Engineer: What is the target?

Analyst: A C1A peptidase, a member of the papain family, from Cannabaceae. The sequence may cover just one domain.

Engineer: And the site?

Analyst: A surface of helices and loops with aromatic, aliphatic and charged side chains. Every structure and binding outcome here is computed, and none is an experimental measurement.

Engineer: The target sequence is: MVGLLLGRGIFTWKDKGILPDVKDQEHSNCCWAIATLSAIEAHHKKATNHEIKLSTQELIDFCPRQENGKGHPRKALEYIIESGVSYADEYPFVGLRDVPTHKPNWTRKYNTSDHYGCVSSIKEMKRVIKDVGPIVASVRGKPFGDVQGSDIYGLGLDESNITGEKEFHAVLLIGYGYDKENDQYYWIVQNSWGKNWGENGYGRVTQNAYIVKPRGWYPVLNV

The starting design, a 93-residue minibinder, is: MRRRKPVRFRNPRNQRYYERLMRRLREIDRRLERLERRYRRIDREFYRRTKFERNRVEYIADFLEEKGDKLNDEQWRLLEETVDEIARFAGQR

Every replacement is on the binder, and each step is compared with the incumbent, the best design so far. Step one is R56L with T82S. R56 on helix 2 lies against the target's F62 and like-charged K103, while T82 on helix 3 touches its T101. Is the pair likely to strengthen binding?

Analyst: No, it probably weakens it, and no reliable pose emerges. Removing a charge repulsion seems not to be enough. Both side chains shrink and may lose packing, but either could be responsible.

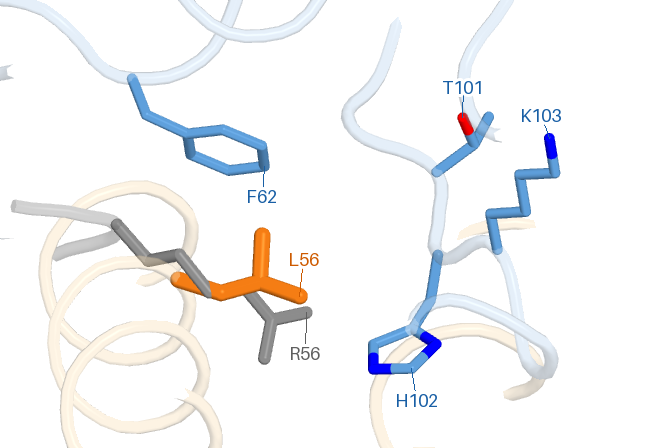
R56L near target F62, T101, H102 and K103, with the old side chain gray, the new one orange and target residues blue. In every panel, a dashed line is a polar contact in that particular model; the discussion ignores those that don't recur across predictions.

Engineer: Next is K51R. K51, on helix 2, rests against the target's E82. What does this do to the strength of the complex?

Analyst: It is predicted to strengthen it, so R51 is carried forward. The arginine forms a salt bridge with target E82, probably because its longer reach and broad guanidinium group meet the carboxylate more readily.

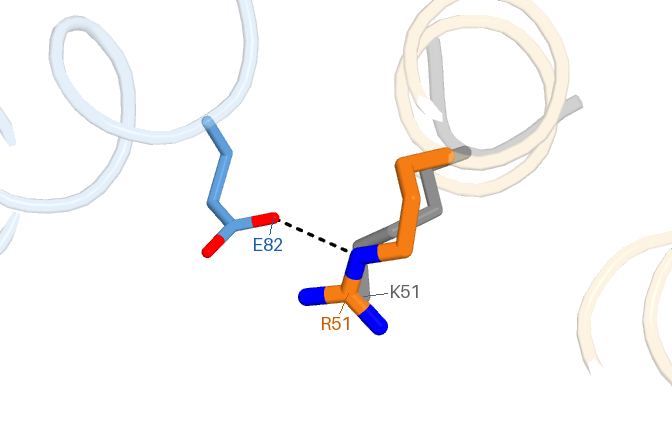
K51R beside target E82.

Engineer: Now R56F with Y59F. R56 contacts target F62 and K103, and Y59 contacts target D61 and P100. Which bin: stronger binder, weaker binder or no change?

Analyst: Stronger binder, by prediction, and both are kept. F56 covers target F62, P100 and K103, while F59 retains the tyrosine's partners. Binder L78 reaches target V99 and binder T82 hydrogen-bonds to the P100 backbone, although binder E85 loses its salt bridge to K103. An uncharged ring plausibly suits this hydrophobic patch and relieves the repulsion, but neither replacement is isolated.

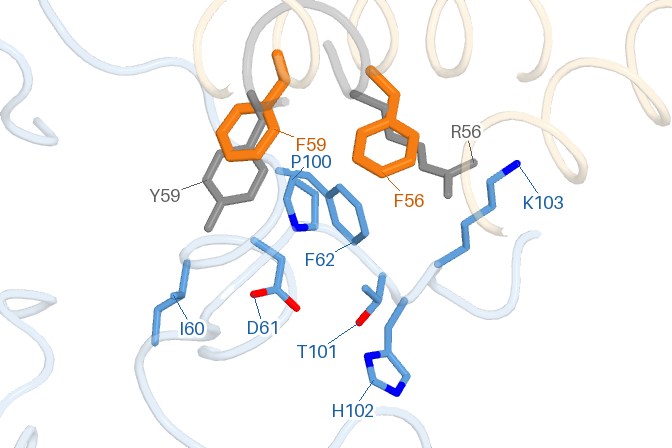
R56F and Y59F with target D61, F62, P100 and K103.

Engineer: Take F52Q with E85D. F52 nestles among target F62, Y79, P104 and W106, while E85 only grazes target K103. Would this variant outcompete the incumbent?

Analyst: No, it would be expected to lose. Q52 touches target S83 and W106 but leaves the other rings, and D85 finds no lasting partner. Lost aromatic packing is a plausible cause.

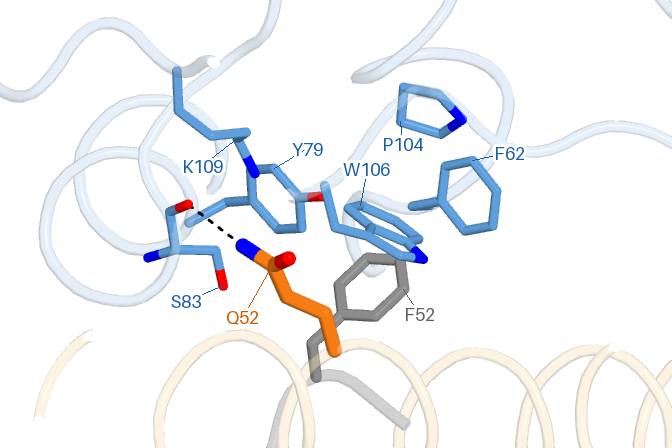
F52Q among target F62, Y79, S83, P104 and W106.

Engineer: Then F52Q with T82V. F52 has those same neighbours, and T82 touches target T101 and hydrogen-bonds to the P100 backbone. Is this likely to strengthen binding?

Analyst: No, predicted binding is far weaker, with no dependable pose. Giving up the ring and the threonine hydroxyl together may loosen both helices, though the cost cannot be divided between them.

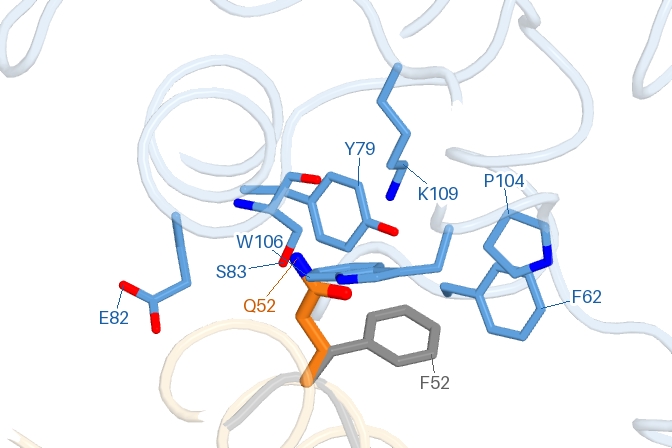
F52Q laid onto the earlier design's pose, near target F62, Y79, P104 and W106.

Engineer: What about F52Q with R77F? F52 sits in the target's aromatic cluster, and R77 on helix 3 has no persistent target contact. What happens to the complex?

Analyst: It weakens in the prediction. Neither new residue holds onto the target, and the binder shifts. Its E53 finds target H102, but its R48 loses the hydrogen bond to the target's E82 backbone and its R49 leaves W106. That suggests F52 helps set the pose.

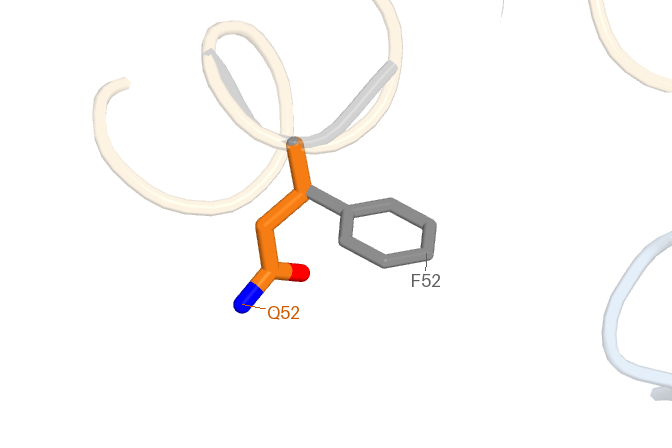
F52Q with the old binder laid onto the new pose, and no target residue close enough to draw.

Engineer: Now F52Q alone, replacing the ring that meets target F62, Y79, P104 and W106. Stronger, weaker or no change?

Analyst: A weaker binder is predicted. Q52 hydrogen-bonds to target E58 and Y79 and touches S83, but these polar contacts apparently cannot repay the lost ring packing. Here the loss belongs to position 52 alone.

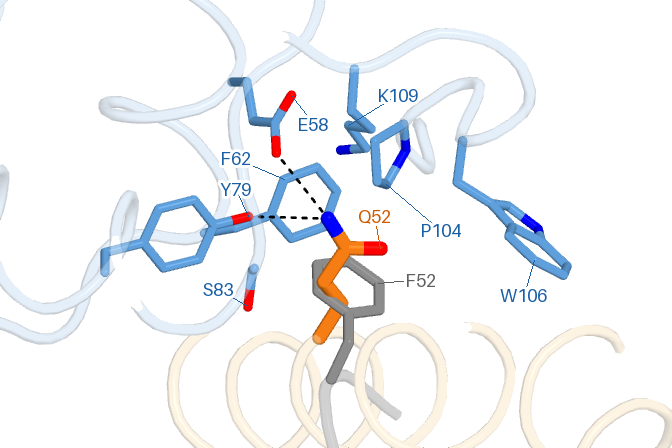
F52Q with target E58, F62, Y79, S83 and W106.

Engineer: Next, R51N with T82Y. R51 makes the salt bridge to target E82, and binder T82 meets target P100 and T101. Would this outcompete the incumbent?

Analyst: No, it is expected to lose by a wide margin, and its placement is uncertain. Asparagine is short and neutral, so it cannot supply the salt bridge, while tyrosine may crowd the target loop. Either or both could matter.

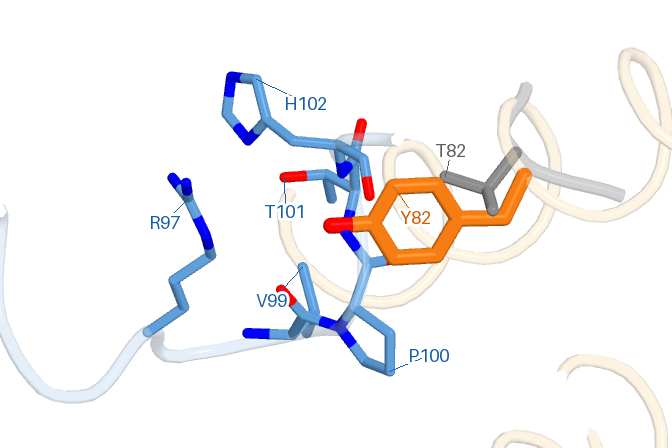
T82Y laid onto the earlier design's pose, near target V99, P100, T101 and H102.

Engineer: Consider N55Y. N55, on helix 2, only brushes target E82 in the incumbent. Is this likely to strengthen binding?

Analyst: No, it probably weakens it greatly, leaving no trustworthy pose. The asparagine's faint contact does not explain such a loss. Perhaps there is too little room for a large ring between helix 2 and the target.

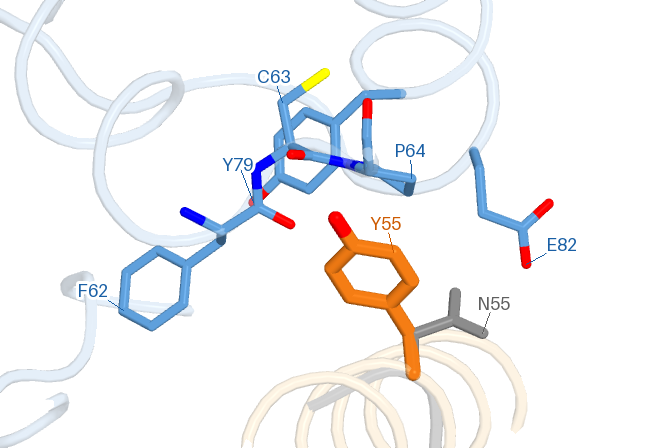
N55Y laid onto the earlier design's pose, near target F62, P64, Y79 and E82.

Engineer: Then E45H with E85D. E45 skims target W106, and E85 skims target K103. What does the pair do to the complex?

Analyst: Nothing notable is predicted, so the incumbent stays. H45 and D85 remain just as lightly engaged with the same residues. Both seem peripheral in this pose.

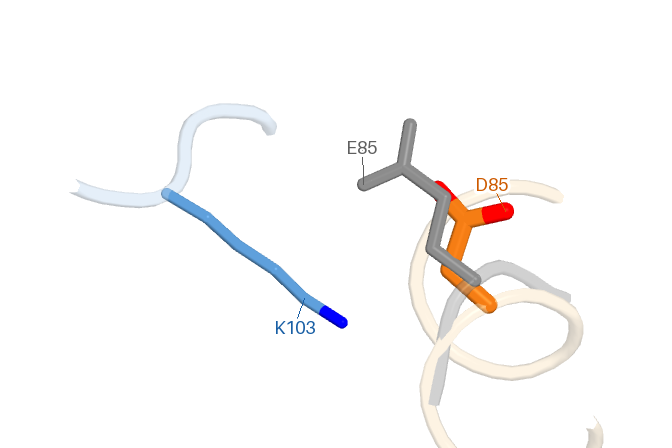
E85D beside target K103.

Engineer: Now R51K with F52L. R51 pairs with target E82, and F52 lies against target F62, Y79, P104 and W106. Which bin?

Analyst: A much weaker binder, by prediction, with no convincing pose. Returning to lysine undoes an earlier gain, and leucine, though hydrophobic, may lack the flat surface these rings favor. Its own share of the loss is unknown.

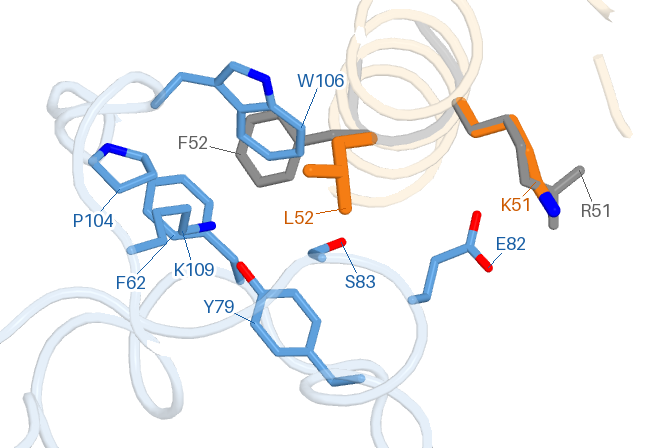
F52L and R51K laid onto the earlier design's pose, near target F62, Y79, E82 and W106.

Engineer: Next is R48Y with T82V. R48, on helix 2, hydrogen-bonds to the target's N111 and E82 backbone. Binder T82 touches target T101 and bonds to the P100 backbone. Would this outcompete the incumbent?

Analyst: Yes, by a large predicted margin, and both carry forward. Y48 lies against target S83 and N111 and still hydrogen-bonds to N111. V82 keeps the T101 contact without a hydroxyl. Nearby, binder R49 bonds to the target's W106 backbone, R51 bonds to its S83, and F52 trades its Y79 for Y91. Tyrosine's combination of packing and hydrogen bonding may seat helix 2 better, though the credit belongs to the pair. T82V also featured in a heavy loss alongside F52Q, so its effect may depend on its surroundings.

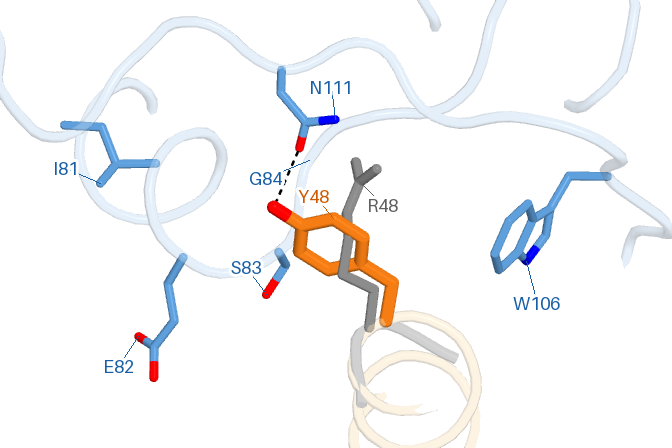
R48Y near target E82, S83, W106 and N111, with the old binder laid onto the new pose.

Engineer: On this incumbent, take F52Q with E85D. F52 now contacts target F62, Y91 and W106, and E85 just reaches target K103. Is this likely to strengthen binding?

Analyst: No, the modelled binding is far weaker. Q52 hydrogen-bonds to target Y79 and touches W106, and D85 meets H102. The pose shifts, and binder Y48 loses target S83 and N111. Plausibly, Y48 needs F52 to hold the helix in place.

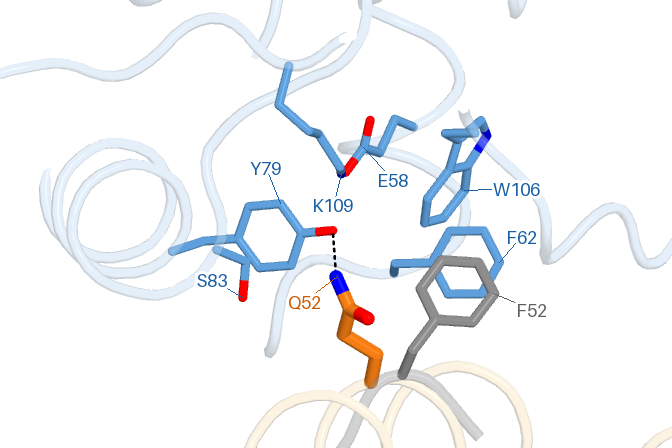
F52Q near target F62, Y79, S83 and W106, with the old binder laid onto the new pose.

Engineer: Now F56H with F59Y. F56 covers target F62, P100 and K103, and F59 covers target D61, F62, R97 and P100. What does this do to the complex?

Analyst: It weakens it sharply in the prediction, and no pose is well supported. Both replacements add polarity over the target's F62 and P100. Tyrosine 59 fitted in the starting design, so histidine is the more natural suspect, but that remains an inference.

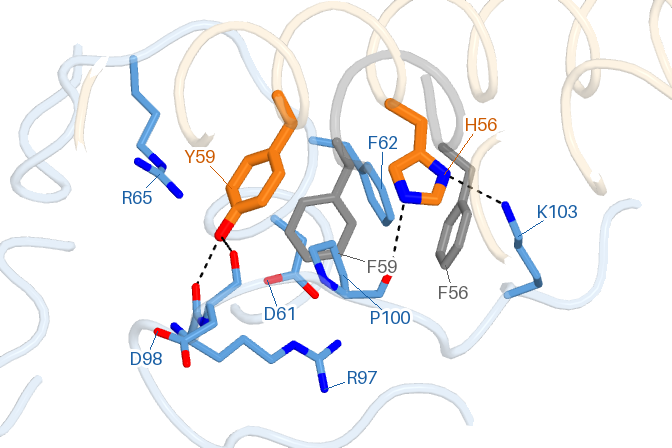
F56H and F59Y with target D61, F62, R97, P100 and K103.

Engineer: Then F63Y with E85D. F63, on helix 2, rests on target D98, V99 and P100, while E85 has only a glancing contact with target K103. Stronger, weaker or no change?

Analyst: A stronger binder is predicted, and both are kept. Y63 retains those contacts, adds target R97 and hydrogen-bonds to the V99 backbone. D85 forms a salt bridge with target K103, which it does not in the earlier variants. Either new polar interaction could contribute.

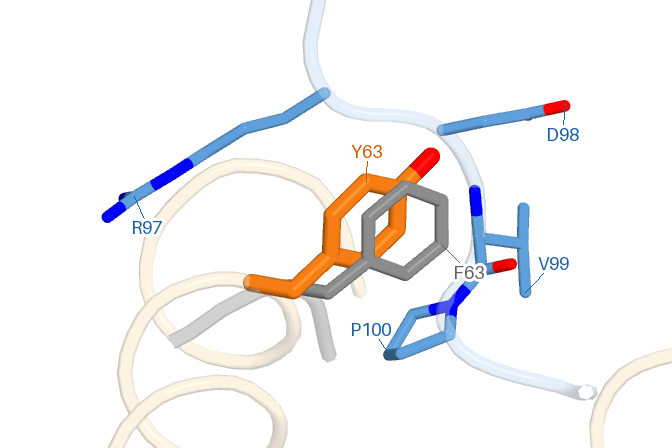
F63Y beside target R97, D98, V99 and P100.

Engineer: Which design is best overall?

Analyst: That one, carrying R48Y, K51R, R56F, Y59F, F63Y, T82V and E85D. Its predicted binding is far better than the starting design's, and its modelled interface is confident.

Its sequence is: MRRRKPVRFRNPRNQRYYERLMRRLREIDRRLERLERRYRRIDREFYYRTRFERNFVEFIADYLEEKGDKLNDEQWRLLEEVVDDIARFAGQR

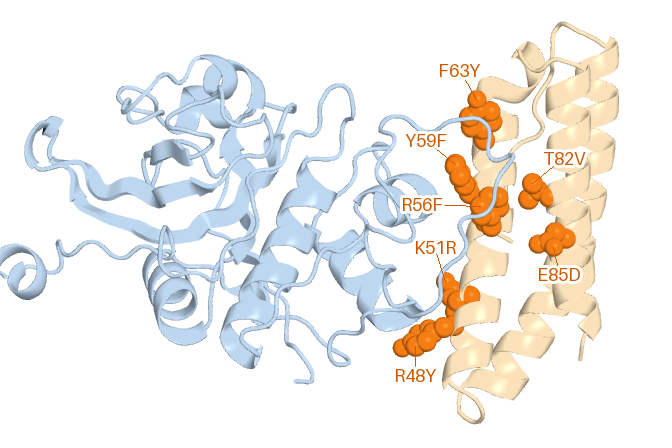
The final complex, with the target pale blue, the binder pale orange and side chains that differ from the start as orange spheres.

Engineer: So what does this target want from a binder?

Analyst: The predictions favor an aromatic face on helix 2. Binder F52 meets target F62, Y91 and W106, while F56 and F59 cover target F62 and P100. Tyrosines flank them where a ring can also hydrogen-bond, with Y48 at target N111 and Y63 at the V99 backbone. Binder R51 supplies a positive charge for target E82. On helix 3, L78, L79 and a compact V82 lie along the target's P100 to K103 loop, and the binder's acidic D85 and E53 pair with K103.

The evidence is clearest for keeping arginine at 51 and for avoiding glutamine at 52 and tyrosine at 55. Leucine at 52, leucine or histidine at 56, and serine or tyrosine at 82 also appear in losing designs, but only alongside other replacements, so those warnings are less certain.